# A minibinder for GMP synthase subunit A

The target is subunit A of an archaeal glutamine-hydrolyzing GMP synthase. Its binding site is made mostly of loops, with a few residues from helix and strand.

Target sequence: MRVAVIDLGSQWTHRIWRTLRDLDCESEILPPDVSFSKVADADGLVLSGGAVRMGKGEDSKVSKCHALLDEFKKPVFGVCAGQQFIALHYGGSVAPAKMPEYGNTELTIIEPDDLFAGLPRKFTVWASHNDEVTKAPGFELLASSPDCKWHAFKHAKKPLYGTLFHPEVAHSQHGEEIYANFVKVCRR

The starting design, a helical minibinder of 88 residues: SGYEDLSEEEKEAYAAYMEMANQALEYVQDRLLSEEHLERLIELLRKFAPEYAEEFEEKLRRGDYEAYKELFEILFRRVQRLLRKLRQ

This is the structural model for those sequences.
């Protein structure tokens, strides 16, 4: 099982990589301009967060990821900026957050789907964002917080998942289980 | 909301405090901070919190764990106070 991490510039990219390795995945950290040929045999991708302000049009700084998402047909999990990039790629919208979140945030599961299978309906996660998804056509809402509707989503027809919060950060409850659920999706 | 009423400069300062806090937390959790992230942290401290740059810079460069932990707690509390105020 190989799940690659595409680094959009997160302080937490190594934590994503370590979590996947602890789940017995082969994993490497790759730049956002990586060619599809480098990941063609991967079973899944994780797009990290980063300082890129997707709500201010800075998605151009990682524009090479559009081709990657067009060509890669297996599961993809976007975290924070990675979630926002997936939304933009598929015709959604991202804007500066109405209320930014930083630190412990209560997550409410709306629809668990595969990503949140077996988890409680409410738990604490670590959020650190200044932008938020405002429209996500073709995506289903999986989870929200008091300050942000689109804290997690899944594409209705494609194996594309996203969370705004950081499951890889130690303060997120059940973060390892969320990544384990994604890896299960990748094994199908 | 109160956040949307902030000037662009105020929003920038808020975002800088979050970024500094995340970089300090990275060291606290992993005992590792890249040279790039350290230089960015110091750059932001000098610009947005020069009193903390003066107090902490040398300690951060030598990898003083307690300094990183203290800095994180200071920055985190400041961000939390602002968020609570904006929600009122």

Every complex described here is a computed model, so structures and outcomes alike are predictions rather than measurements. Each round mutates the best design so far and is judged against it.

## Helix 4 and the target's loops

What is the verdict on V79W, which replaces a helix 4 valine resting on target Y102: a help, a hindrance, or neither?

A large hindrance to predicted binding. The variant cannot be placed reliably on the target, perhaps because tryptophan is too bulky for the space beside Y102. Valine stays.

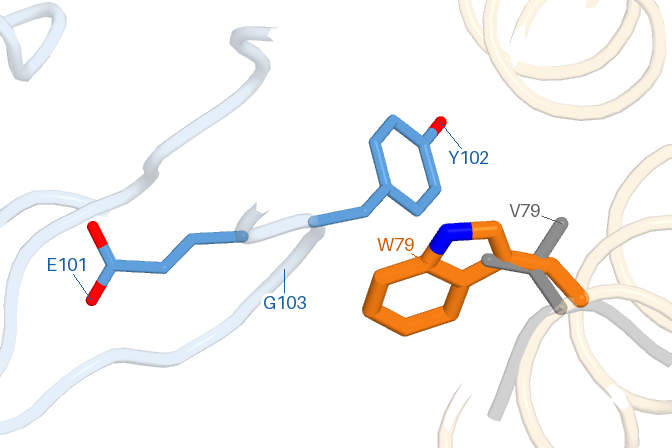
V79W laid onto the earlier design's pose, with the old side chain gray, the new one orange, and target E101, Y102 and G103 blue. Only one of the repeated predictions is pictured each time, with dashes for its possible hydrogen bonds; the text counts only contacts that most of the models share.

Binder R87 lies against target M99 and forms a salt bridge with target D147. Does binding get worse or better with R87T?

Far worse, the prediction says, and no dependable binding arrangement emerges. A short, neutral threonine probably can neither pair with the aspartate nor cover the methionine. Arginine stays.

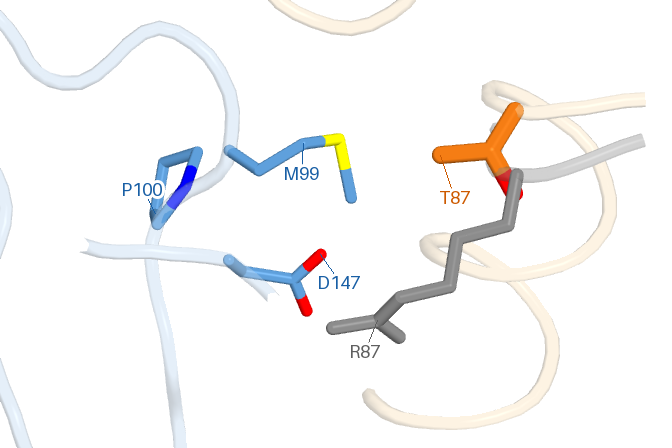
R87T with target M99, P100 and D147.

## Helix 1 and its flanking loops

Would E26A, which trims a helix 1 glutamate touching target Q11 and W12, help or hurt?

It is predicted to help, and is carried forward. Alanine still meets Q11, and binder Q29 gains a hydrogen bond to W12. A small, neutral side chain may sit more comfortably here than a carboxylate, and alanine also favors a helix.

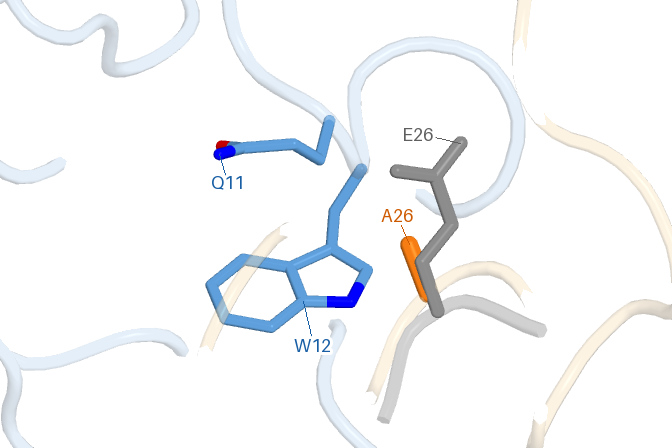
E26A with target Q11 and W12.

Early in helix 1, binder E8 forms a salt bridge with target K56. Is E8Q an upgrade?

No, a predicted downgrade, so glutamate stays. Glutamine only grazes K56, and binder Q29 loses its hydrogen bond to target W12. Since the shape hardly changes, the loss of negative charge near the lysine is a plausible cause.

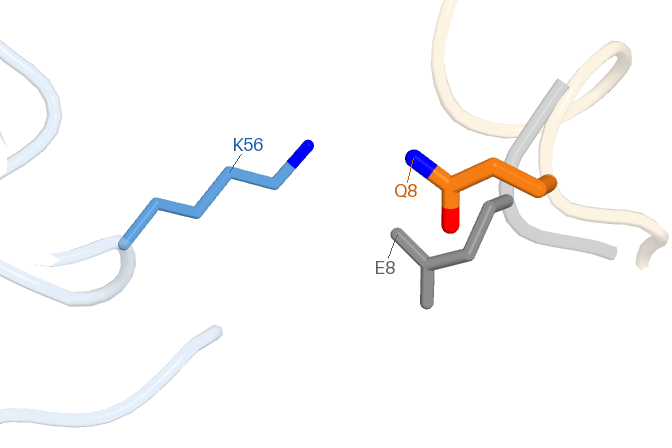
E8Q with target K56.

Binder E4, in the opening loop, just brushes target K98. Is E4S a help, a hindrance, or neither?

Neither, really, in the prediction, and it is not kept. Serine makes no lasting contact. Binder A26 gains contact with target W12, while binder Q29 loses its bond to that residue. The glutamate probably contributes little.

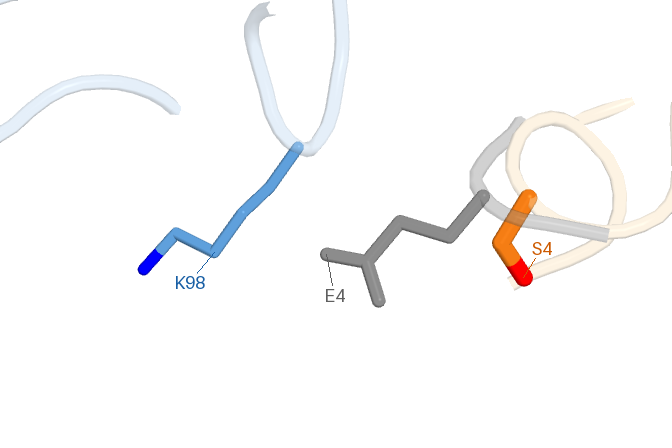
E4S with target K98.

Binder A15 lightly touches target R53 and N130, while binder Q80, on helix 4, hydrogen-bonds to the backbone of target Y102. Is binding worse or better with A15Q/Q80I?

Far worse, as modelled, and both mutations are dropped. Q15 hydrogen-bonds to R53 and leans on N130, but I80 has no stable contact, and binder Q29 loses its bond to target W12. Neither mutation is tested alone, so the blame cannot be assigned.

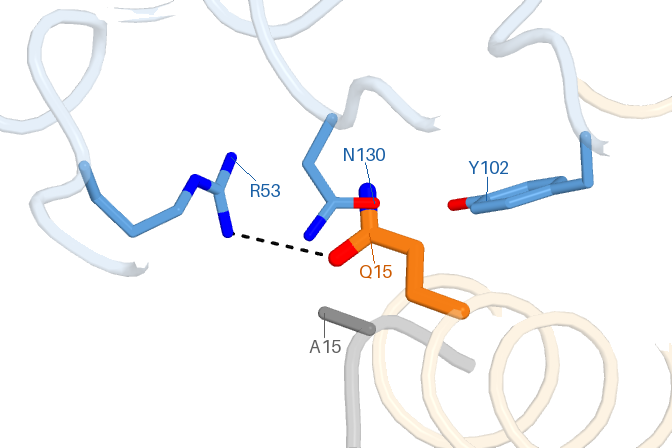
A15Q with target R53, Y102 and N130.

Midway along helix 1, binder N22 sits against target W12 and Y102 and hydrogen-bonds to target Y102 and S128. Would N22L help or hurt?

It is expected to hurt badly, and the model finds no trustworthy placement for it. Leucine's side chain cannot hydrogen-bond, so it likely leaves the target's hydroxyl groups without a partner. The mutation is dropped.

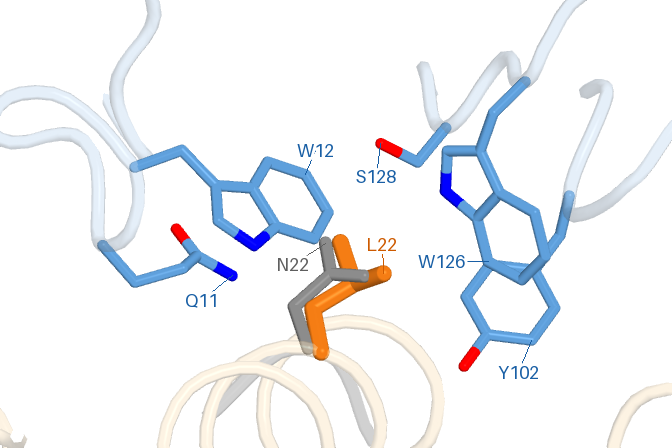
N22L with target Q11, W12, Y102, W126 and S128.

Binder L32, in the loop after helix 1, has no regular contact with the target. Is L32Y an upgrade?

Yes, a predicted upgrade, and it joins E26A. Tyrosine reaches target H14, and the meeting of their rings probably extends the interface. The gain comes even though binder Q29 loses its hydrogen bond to target W12, which suggests that bond is dispensable.

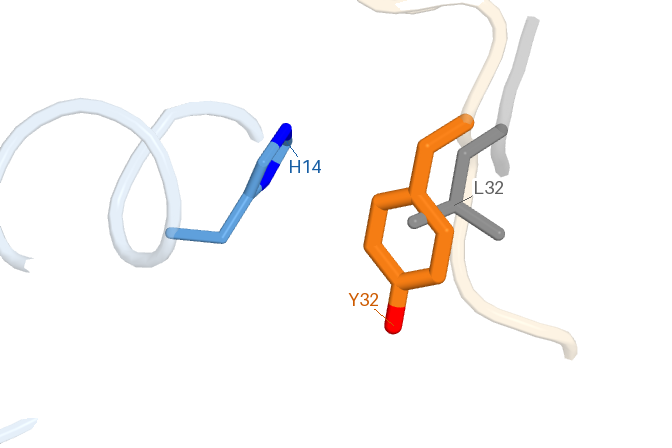
L32Y with target H14.

## Around target P100 and Y102

What is the verdict on V79M, at the helix 4 valine touching target Y102: help, hindrance, or neither?

Neither, by the prediction, so valine stays. Methionine keeps the Y102 contact. The position seems to accept a longer, flexible chain, though not tryptophan's broad, rigid rings.

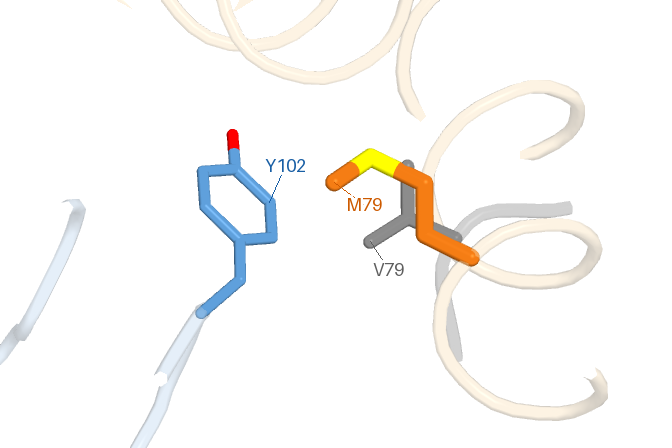
V79M with target Y102.

On helix 1, binder Y14 rests on target P100. Does binding get worse or better with Y14L?

Better, according to the model, and it is carried forward. Leucine still meets P100, binder L83 now touches it too, and binder E19 reaches target A51. The smaller hydrophobic side chain may let the helices settle more snugly.

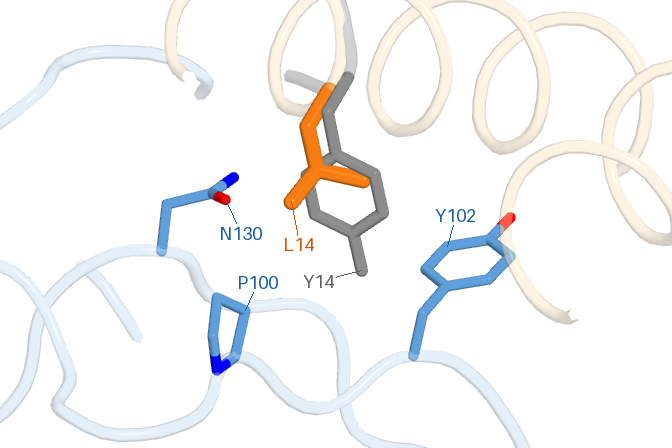
Y14L with target P100, Y102 and N130.

One turn along, binder M18 nestles among target Y102, S128, H129 and N130. Would M18V help or hurt?

It hurts predicted binding, so methionine stays. Valine retains only Y102, and binder L14 loses touch with target P100. A short, branched side chain probably cannot span the gap to the target's S128–N130 loop.

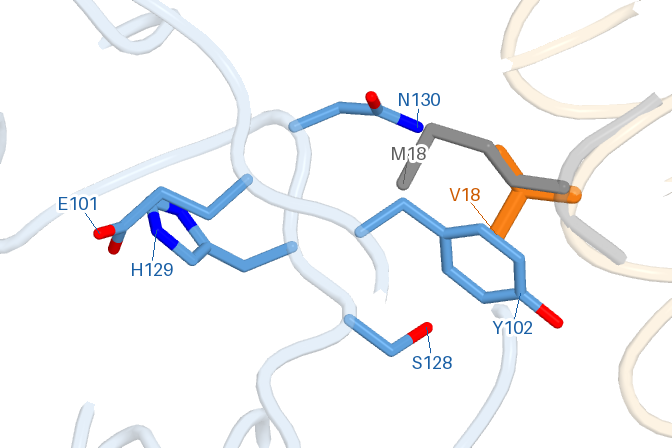
M18V with target E101, Y102, S128, H129 and N130.

Is Q80Y, which replaces the helix 4 glutamine bonded to the backbone of target Y102, an upgrade?

No, more of a sidegrade in the prediction, and it is not kept. Tyrosine finds no lasting partner, while binder L83 gains contact with Y102. Either the hydrogen bond is worth little or the new packing offsets its loss.

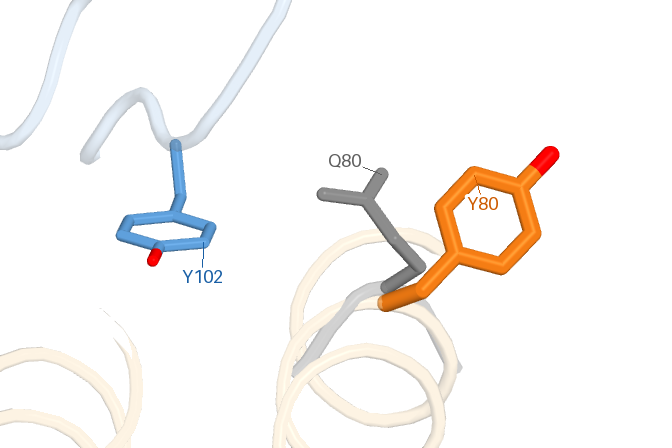
Q80Y with target Y102.

Binder F72, on helix 4, lies against target W126. Is F72W a help, a hindrance, or neither?

Neither, as computed, and phenylalanine stays. Tryptophan leaves W126 and only skims target Y102. Binder D30 gains contact with target H14 and binder L83 with Y102, while binder L14 loses target P100. These shifts may cancel out.

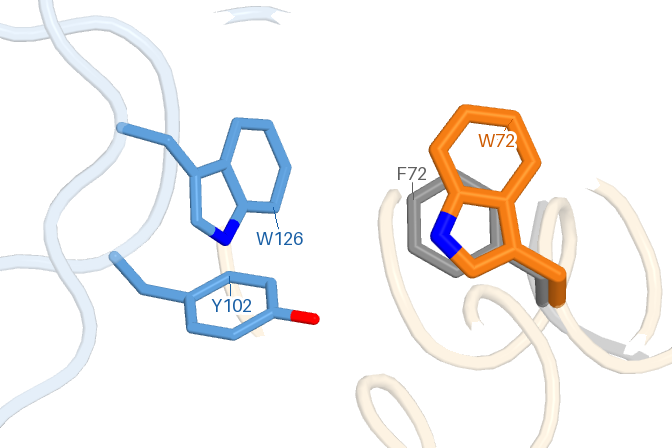
F72W with target Y102 and W126.

Is binding worse or better with Q80F, another replacement for the glutamine that hydrogen-bonds to target Y102's backbone?

Most likely neither, the model suggests, so glutamine stays. Phenylalanine makes no persistent contact, and the salt bridge from binder E8 to target K56 disappears. Together with Q80Y, this implies that the backbone bond is not essential.

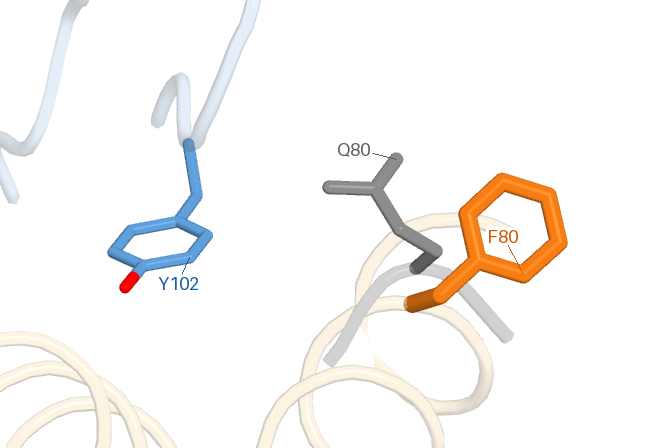
Q80F with target Y102.

## The shared face of helices 1 and 4

Binder M18 touches target Y102 and S128–N130, while binder R87 touches target M99 and pairs with target D147. Would M18T/R87H help or hurt?

It is predicted to hurt, and both mutations are dropped. Threonine keeps only Y102, and histidine keeps M99 without the salt bridge. Binder Q29 gains packing against target W12 as binder N22 loses it, and binder L83 meets Y102. Shorter reach at either position could explain the decline, consistent with M18V and R87T.

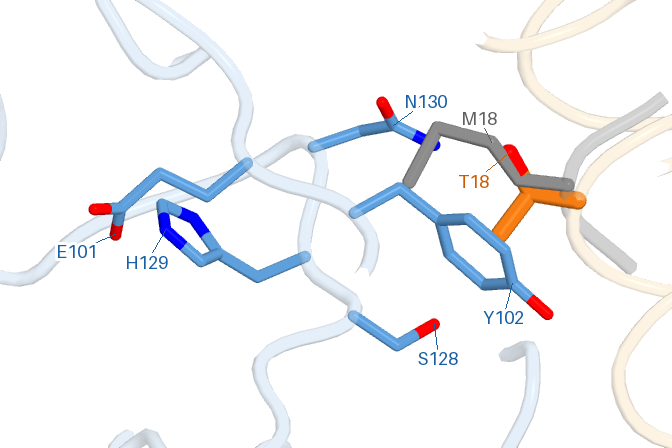
M18T with target E101, Y102, S128, H129 and N130.

Binder L83, on helix 4, leans on target P100. Is L83I an upgrade?

No, a predicted sidegrade, and leucine stays. Isoleucine touches target Y102 instead, apparently trading one hydrophobic contact for another of similar worth.

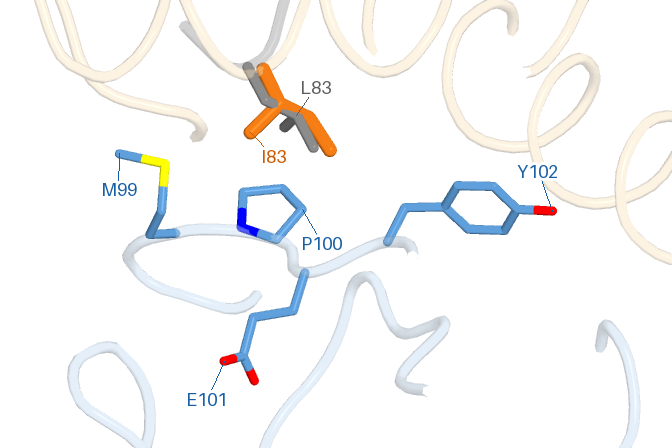
L83I with target M99, P100, E101 and Y102.

Binder N22 now touches target Q11, W12 and Y102 and hydrogen-bonds to target Y102 and S128, while binder L86 rests on target M99. What is the verdict on N22S/L86A?

A help to predicted binding, and both mutations are kept. Serine gives up W12 and S128, but retains the side-chain and backbone hydrogen bonds to Y102 and adds a bond to Q11. Alanine still meets M99. Binder Q29 gains contact with target W12 and binder H37 with target S10, while binder E8 loses its salt bridge. A compact polar residue may fit position 22 better, but neither mutation can be credited alone.

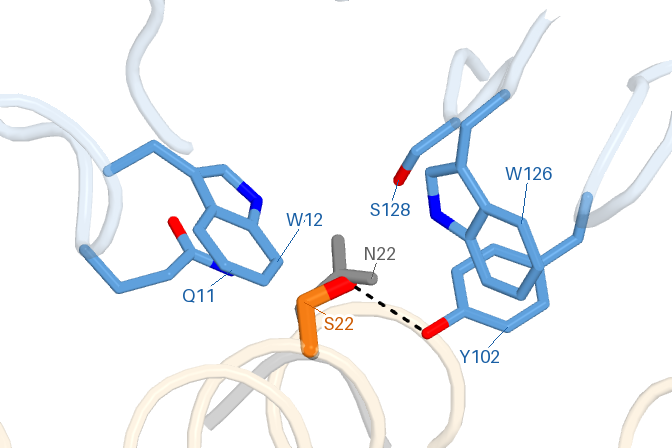
N22S with target Q11, W12, Y102, W126 and S128.

## The whole interface

The best design overall carries Y14L/N22S/E26A/L32Y/L86A. It is predicted to bind far better than the start, and its interface is modelled with confidence.

Its sequence: SGYEDLSEEEKEALAAYMEMASQALAYVQDRYLSEEHLERLIELLRKFAPEYAEEFEEKLRRGDYEAYKELFEILFRRVQRLLRKARQ

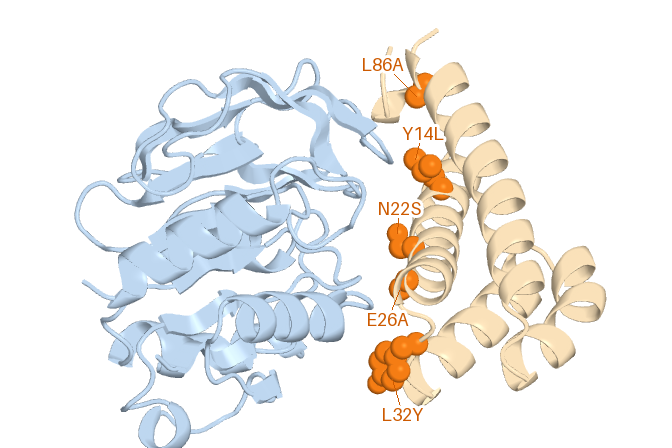
The final complex, with the target pale blue, the binder pale orange, and side chains that differ from the start as orange spheres.

What does this target want from a binder?

The predictions favor a hydrophobic cradle for target Y102, built from binder M18, A21, F76 and V79, with a small hydrogen-bonding residue at position 22. Position 18 does best with a long, flexible chain that also reaches the target's S128–N130 loop. Around that center, they favor leucine at 14 against target P100, alanine at 26 beside target Q11 and W12, tyrosine at 32 against target H14, and arginine at 87 paired with target D147. Glutamate is preferred to glutamine at 8, although its salt bridge comes and goes. Binder positions 4, 72 and 83 tolerate the replacements tried, as 80 does aromatic ones, without gain.

The predictions argue against tryptophan at 79, leucine at 22, short side chains at 18 or 87, and the A15Q/Q80I combination.